# Mutating a nanobody against methylmalonyl-CoA epimerase

A loop histidine marked this site on bacterial methylmalonyl-CoA epimerase, with three consecutive residues of the starting nanobody's CDR3 gathered around it. All structures and outcomes here were computed, not measured.

Target: MLGQLNHVAIAVPNVREAGEMYRTKFGAKVSDAVPQPDHGVTTVFVDLGNTKLELLEPLGENSPIAGFLAKNPRGGIHHVCIEVDDIDAACEQVTSEGITITGTGKPRVGAHGKPVVFLHPKDLYGTLVELEQA

Starting nanobody: DVQLVESGGGLVQAGGSLRLSCAASGFTFSDSQMYWGRQAPGKGREWVSDITSKGDATYYASSVKGRFTISRDNAKNTLYLQMNNLKPEDTALYYCVKASSIYALEDKDVWGQGTQVTVSS

Predicted starting complex, target first:
């Protein structure tokens, strides 16, 4: 069921500063900052060719990643995103294996306009895993 | 105080259509992802359809895809569900839901009171 690595998400205090660091110090191809008020983050992508880094900054007073940054004030890897061919089938499979889907427990349209789910780190060796419809 | 008030439910024959509305207040509607859920008698809650805050992306449960259309009017703080070609299995209490962020580990969705849809054969 698991396909390509879509992105590695890194929570940072400031996506514009982090994005500029990747652009200037590594010569990376870096996107504009995009607010995602639905999800309480602002995103910047660093394109690596074969995958991308998704830089995340809290947006708004109740951002769901604020707690992560309180514990990791300099930033850190927040989650990994792996593509699946059929998000509904993937959800049925992971649930049948006893893996907990976070939040609503069902696929939702994510920050990239595609259906996603997040798998609870308690079931995945402390790693927050996102599955995204290819 | 988040308030979600659904309307537009009723009794309809199979093959018919209904349009549900949800009046939203107490939060910034245009910044919030919204969805419709439903609960059939004796069943658990089922997710039906999802729409981004800008309305530029939608997603549907396979059981309703091609028959139901979710939409929103951010100027009127209103969420809609157009239901066409209704089937008896669509009989349920339909809820407007303010979605929590996909990044939230806990379920922070806020559900309305629901509007009953009954589809007779």
């Amino acid at each position: 069921m698991l396909g390509q690595l879509n992105h590695v998400a890194i929570a940072v205090p400031n996506v514009r500063e982090a994005g500029e660091m990747y652009r200037t110090k590594f010569g990376a191809k870096v996107s504009d900052a995009v607010p995602q008020p639905d999800h309480g983050v602002t995103t910047v992508f660093v394109d690596l060719g074969n995958t991308k880094l998704e830089l995340l900054e809290p947006l708004g007073e109740n951002s769901p990643i604020a707690g992560f940054l309180a514990k990791n004030p300099r930033g850190g890897i927040h989650h990994v995103c792996i593509e699946v061919d059929d998000i509904d089938a993937a959800c049925e499979q992971v649930t049948s294996e006893g893996i907990t889907i976070t939040g609503t427990g069902k696929p939702r349209v994510g920050a990239h306009g595609k259906p996603v789910v997040f798998l609870h780190p308690k079931d995945l060796y402390g790693t927050l895993v996102e599955l995204e419809q290819a | 105080d988040v308030q979600l008030v659904e309307s537009g439910g009723g009794l309809v024959q199979a093959g018919g259509s209904l349009r549900l509305s949800c009046a939203a207040s107490g939060f910034t509607f245009s910044d919030s992802q919204m969805y419709w859920g439903r609960q059939a008698p004796g069943k658990g809650r089922e997710w039906v359809s999802d729409i981004t805050s800008k309305g530029d992306a939608t997603y549907y449960a396979s059981s309703v895809k091609g028959r139901f259309t979710i939409s929103r009017d951010n100027a009127k703080n209103t969420l809609y569900l157009q239901m066409n070609n209704l089937k008896p299995e669509d009989t349920a209490l339909y809820y407007c839901v303010k979605a929590s962020s996909i990044y939230a580990l806990e379920d922070k969705d806020v559900w309305g009171q629901g509007t009953q849809v009954t589809v007779s054969s």

Numbering runs sequentially along each chain, not by an antibody scheme. All mutations were in the nanobody, and the parent means the best design at the time.

## S100P, S101Y and D107L

With S100P, S101Y and D107L swapped in, the nanobody ended up a far weaker predicted binder, with no reliable placement. Its Ser100 backbone had hydrogen-bonded to target Arg108, Ser101 had nestled against target His39 and Pro64, and Asp107 had rested on target Gly103 and Thr104. Proline's rigidity or tyrosine's bulk may have disturbed the loop.

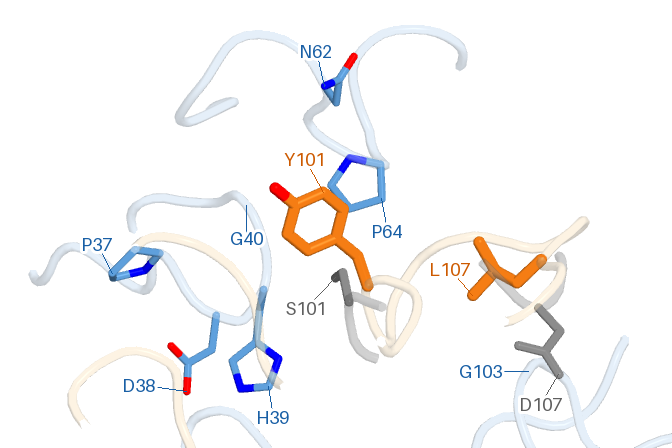
S101Y and D107L near target His39, Pro64 and Gly103, with old side chains gray, new ones orange and target residues blue. Each close-up shows one of several predicted models, with close polar atoms joined by dashes; the text counts only contacts that most of the models share.

## D50N, I102H and A104G

Against the parent, the D50N, I102H and A104G mutant was predicted to bind far more weakly, and its pose was uncertain. Asp50 had hydrogen-bonded to the target's Val109 backbone, while Ala104 made little contact. Ile102 had touched target Val116 and Phe118, greasy neighbours that may suit histidine poorly.

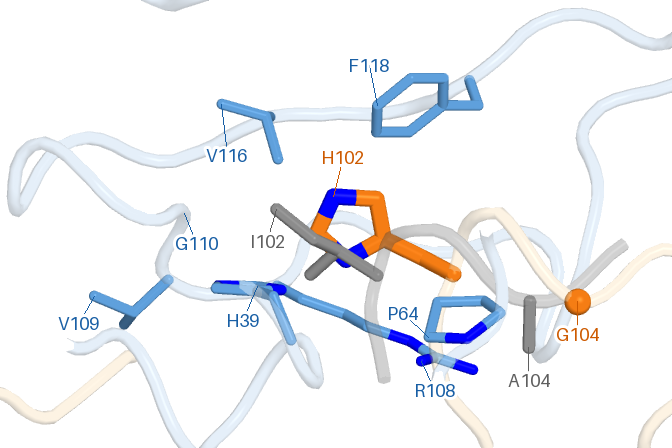
I102H and A104G near target His39, Pro64, Val116 and Phe118.

## I102V

Following I102V, the complex showed impaired binding in the model. Valine, one carbon shorter, kept the backbone hydrogen bond to target His39 and the same packing partners. Elsewhere, nanobody Gln33 lost its hydrogen bond to target Arg108, but the local contacts did not explain the decline.

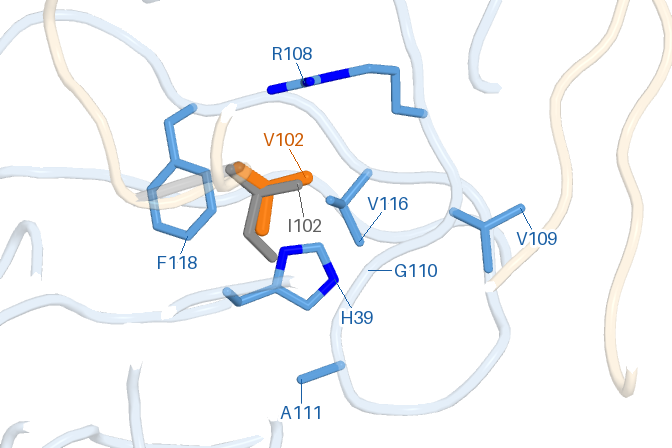
I102V among target His39, Arg108, Val116 and Phe118.

## Y59W and S101Q

Swapping in Y59W and S101Q gave a much weaker predicted binder that found no dependable pose. Tyr59, in CDR2, had hydrogen-bonded to target Asp88 and lain against target Pro107, Val109 and Pro115. Tryptophan lacks its hydroxyl, and glutamine may have crowded target His39, so either could have been responsible.

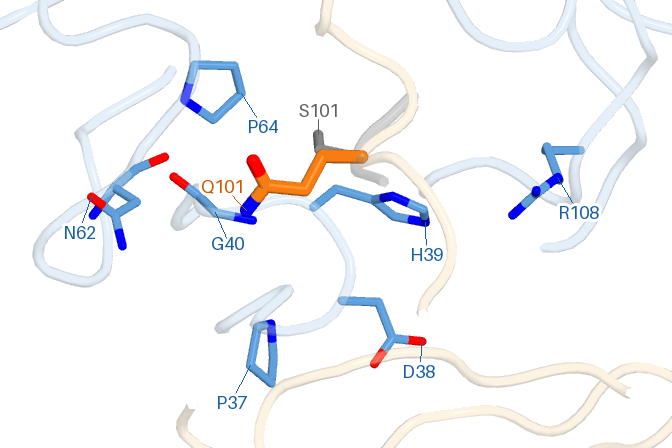
S101Q beside target His39 and Pro64.

## S53N, T58I and A99E

Compared with the parent, the S53N, T58I and A99E mutant bound far more weakly in the calculation, without a clear pose. Ser53 had hydrogen-bonded to target Asp38, whereas Thr58 and Ala99 only grazed target Val109 and Arg108, respectively. These contacts singled out no culprit.

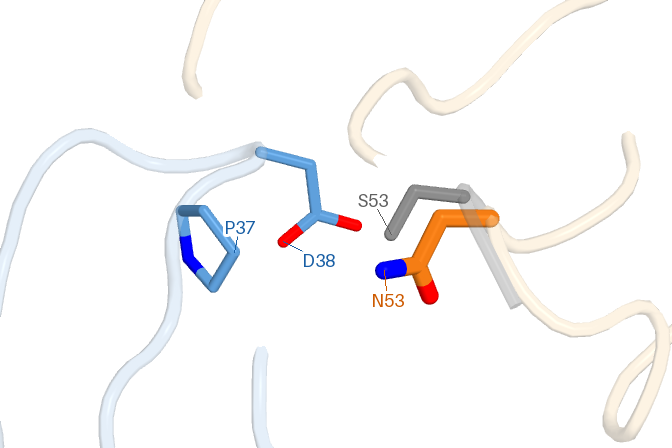
S53N beside target Pro37 and Asp38.

## D109L

After D109L, predicted binding was impaired and the placement became uncertain. Nanobody Asp109, late in CDR3, had only brushed target Thr104, so direct contact explained little. Perhaps a polar side chain there helped shape the loop.

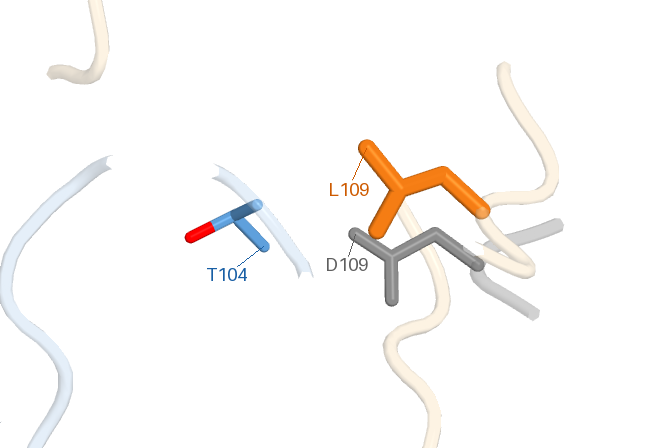
D109L near target Thr104.

## S100L

With S100L, the nanobody became a far weaker predicted binder and lost its defined pose. Ser100 had bonded to target Arg108 through its backbone, which leucine could also do in principle. I suspect the larger side chain lacked room.

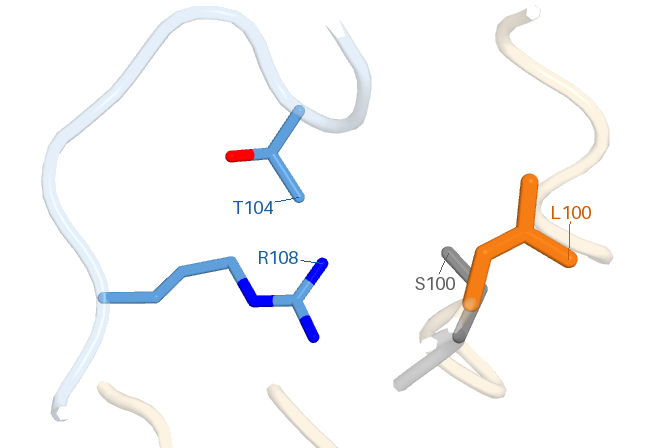
S100L near target Thr104 and Arg108.

## S53R, Y59K and S101R

Set against the parent, the S53R, Y59K and S101R mutant was expected to bind much more weakly. The original residues had hydrogen-bonded to target Asp38, Asp88 and His39, respectively. Despite the two acidic partners, no convincing pose emerged, suggesting that long cationic chains could not replace the close fit.

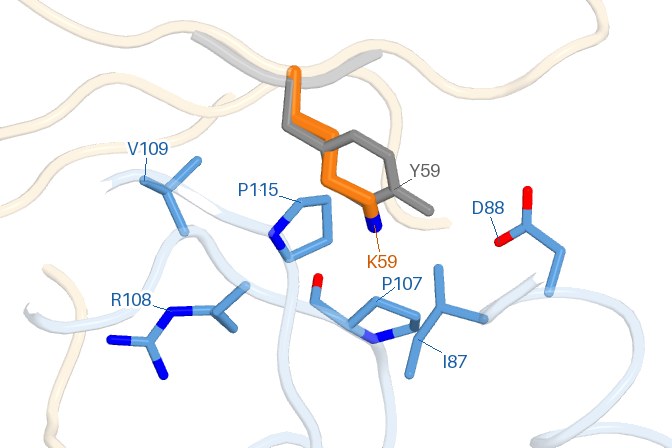
Y59K, laid onto the parent's pose, near target Asp88, Pro107 and Pro115.

## S53H and D107N

Following S53H and D107N, the complex showed improved predicted binding, and this mutant became the parent. His53 kept a hydrogen bond to target Asp38 and added packing against it and target Pro37. Asn107 touched target Gly103 but no longer Thr104, which now hydrogen-bonded to nanobody Asp109. The ring's extra contact plausibly helped, though neither mutation was tried alone.

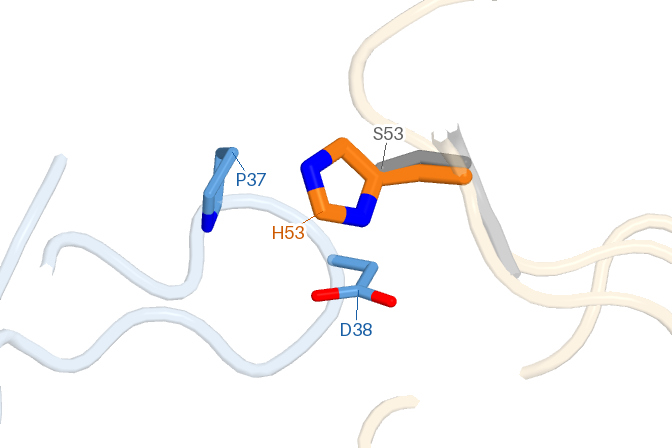
S53H beside target Pro37 and Asp38.

## H53Y, Y103H and D109T

Introducing H53Y, Y103H and D109T left a far weaker predicted binder with no trustworthy pose. Tyr103 had occupied a pocket lined by target His39, Val41, Leu56, Pro64, His79 and Phe118, which histidine probably filled less well. The other mutations put hydrogen bonds to target Asp38 and Thr104 at risk.

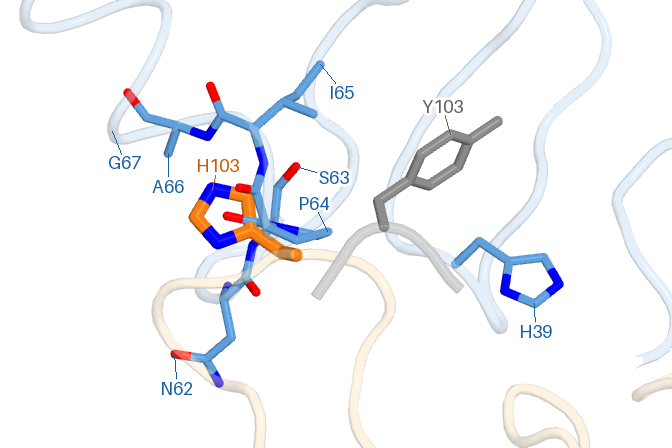
Y103H, laid onto the parent's pose, near target His39 and Pro64.

## S100L, L105E and N107D

Relative to the parent, the S100L, L105E and N107D mutant had far weaker computed binding and an unresolved pose. S100L had already been costly alone. L105E put charge where leucine had packed against target Thr102, while N107D restored the original residue beside target Gly103.

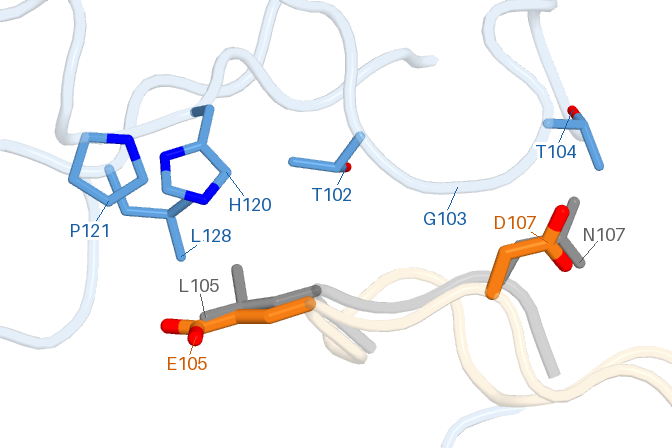
L105E and N107D near target Thr102, Gly103 and Thr104.

## S100T, I102V and A104E

After S100T, I102V and A104E, modelled binding improved, and all three were carried forward. Thr100 kept the backbone bond to target Arg108, and Val102 retained isoleucine's partners. Glu104 packed against target Pro64, replacing alanine's backbone bond to target Gly103, and nanobody Tyr103 gained a hydrogen bond to target Glu54. Since I102V alone had hurt an earlier parent, its new surroundings apparently offset or changed its effect.

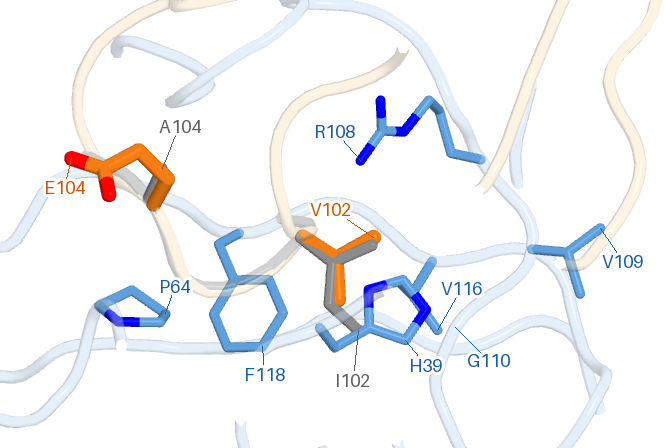
I102V and A104E near target His39, Pro64 and Phe118.

## H53Q and Y59F

Swapping in H53Q and Y59F produced a much weaker predicted binder that could not be placed reliably. Phenylalanine kept a ring suited to target Ile87, Pro107 and Pro115 but lacked the hydroxyl for target Asp88. Glutamine removed the ring beside target Pro37 and Asp38. Either loss could have mattered.

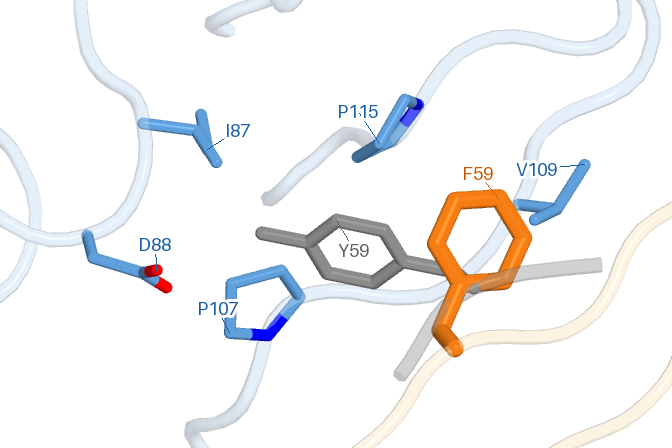
Y59F near target Ile87, Asp88, Pro107 and Pro115.

## L105M

The L105M mutant and the parent were predicted to bind about equally, so the parent stayed. Methionine kept the contact with target Thr102 and the backbone bond to Gly103, and also reached target His120, Pro121 and Leu128. Nanobody Tyr103 lost its bond to target Glu54, perhaps cancelling the gain.

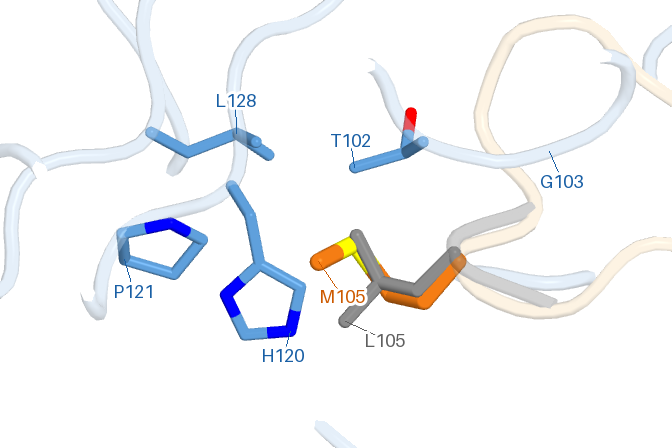
L105M near target Thr102, His120, Pro121 and Leu128.

## D50E, H53L and Y59V

Following D50E, H53L and Y59V, computed binding was severely impaired, with no settled pose. Three CDR2 hydrogen-bonding residues had changed together. Glutamate may have overreached the target's Val109 backbone, while the leucine and valine side chains could not bond to target Asp38 and Asp88.

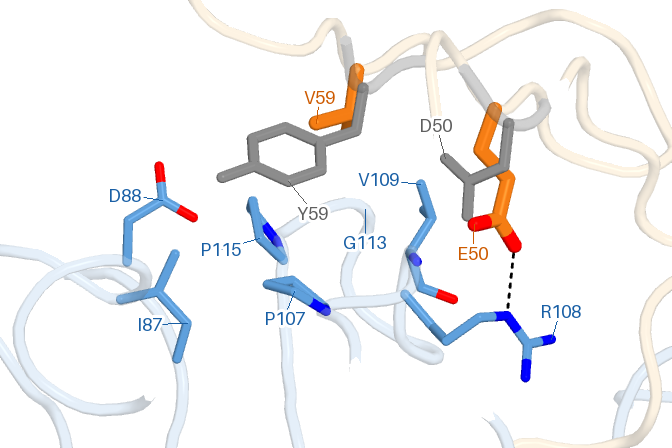
Y59V and D50E near target Asp88, Arg108 and Val109.

## Q33Y

With Q33Y, the nanobody ended up a far weaker predicted binder of uncertain orientation. Gln33, in CDR1, had touched target Asp38 and hydrogen-bonded to the target's Val109 backbone. A rigid, bulky ring probably could not fit where the flexible amide had.

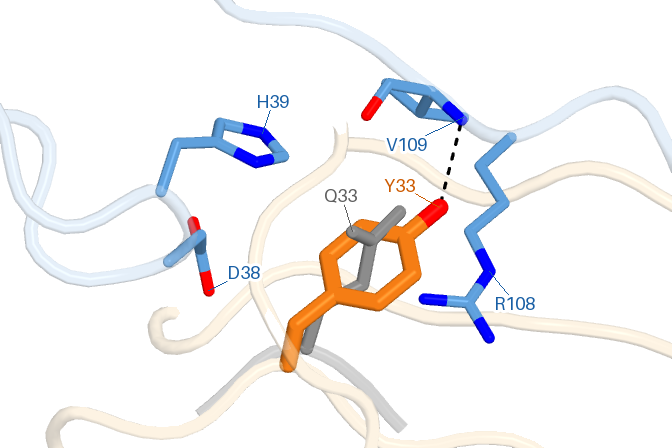
Q33Y near target Asp38, Arg108 and Val109.

## Y103H

Next to the parent, the Y103H mutant was predicted to bind far more weakly. Histidine still touched target Val41, Pro64 and Phe118, but lost target His39, Leu56 and His79 and the bond to Glu54. Nanobody Val102 also lost contact with target Gly110. The smaller, more polar ring apparently underfilled the pocket.

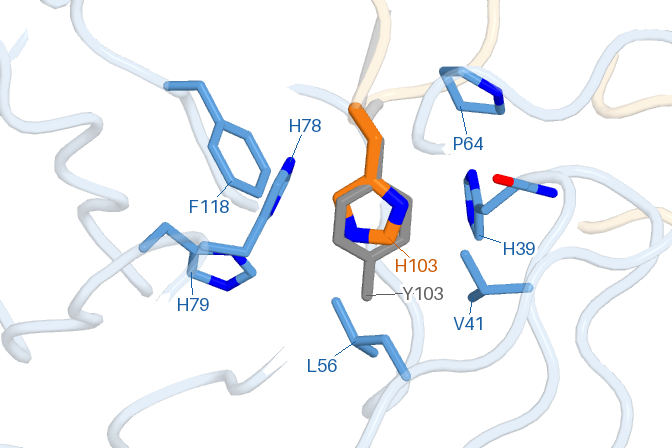
Y103H among target Val41, Leu56, His79 and Phe118.

## T52N

After T52N, the complex showed improved predicted binding, and the mutation was kept. Thr52 had packed against target Val109, whereas Asn52 only skimmed it and target Asp38. Nanobody Tyr103 gained contact with target Ala111, hinting at a small shift in seating, since the local contacts did not explain the improvement.

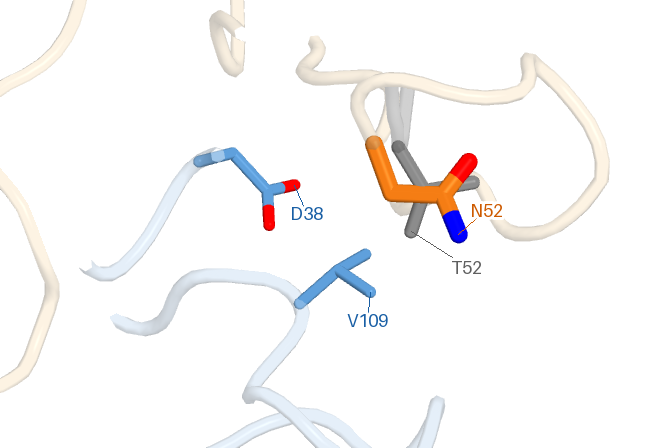
T52N near target Asp38 and Val109.

## The final design and what the target wants

The best design carried T52N, S53H, S100T, I102V, A104E and D107N. It was predicted to bind far better than the start, with a confidently modelled interface.

Final nanobody: DVQLVESGGGLVQAGGSLRLSCAASGFTFSDSQMYWGRQAPGKGREWVSDINHKGDATYYASSVKGRFTISRDNAKNTLYLQMNNLKPEDTALYYCVKATSVYELENKDVWGQGTQVTVSS

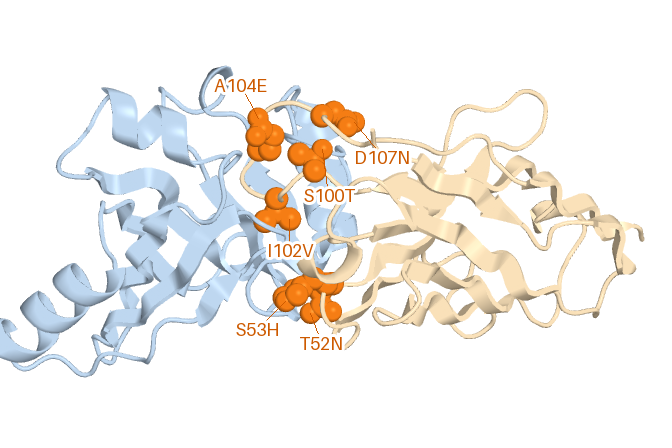
The final complex, with the target pale blue, the nanobody pale orange and the mutated side chains as orange spheres.

The predictions favored a CDR3 that placed Tyr103 in the pocket around target Val41, Leu56 and Phe118. Leading into it were compact residues, Thr100, Ser101 and the aliphatic Val102, which held target Arg108 and His39. Either leucine or methionine served at nanobody position 105, each making a backbone bond to target Gly103.

Around that core, the favored design used polar side chains: Gln33 and Asp50 for target Arg108 and the Val109 backbone, including a salt bridge from Asp50 to the arginine, His53 for target Asp38, and Tyr59 for target Asp88.

The clearest things to avoid in the nanobody were histidine at 103, tyrosine at 33 and leucine at 100 or 109. Replacements of Asp50, Tyr59 and Ser101 also fared badly, though they were tried only alongside other mutations. Valine at 102 was unfavorable alone yet belonged to the best design, so the predictions favored judging that loop as a whole.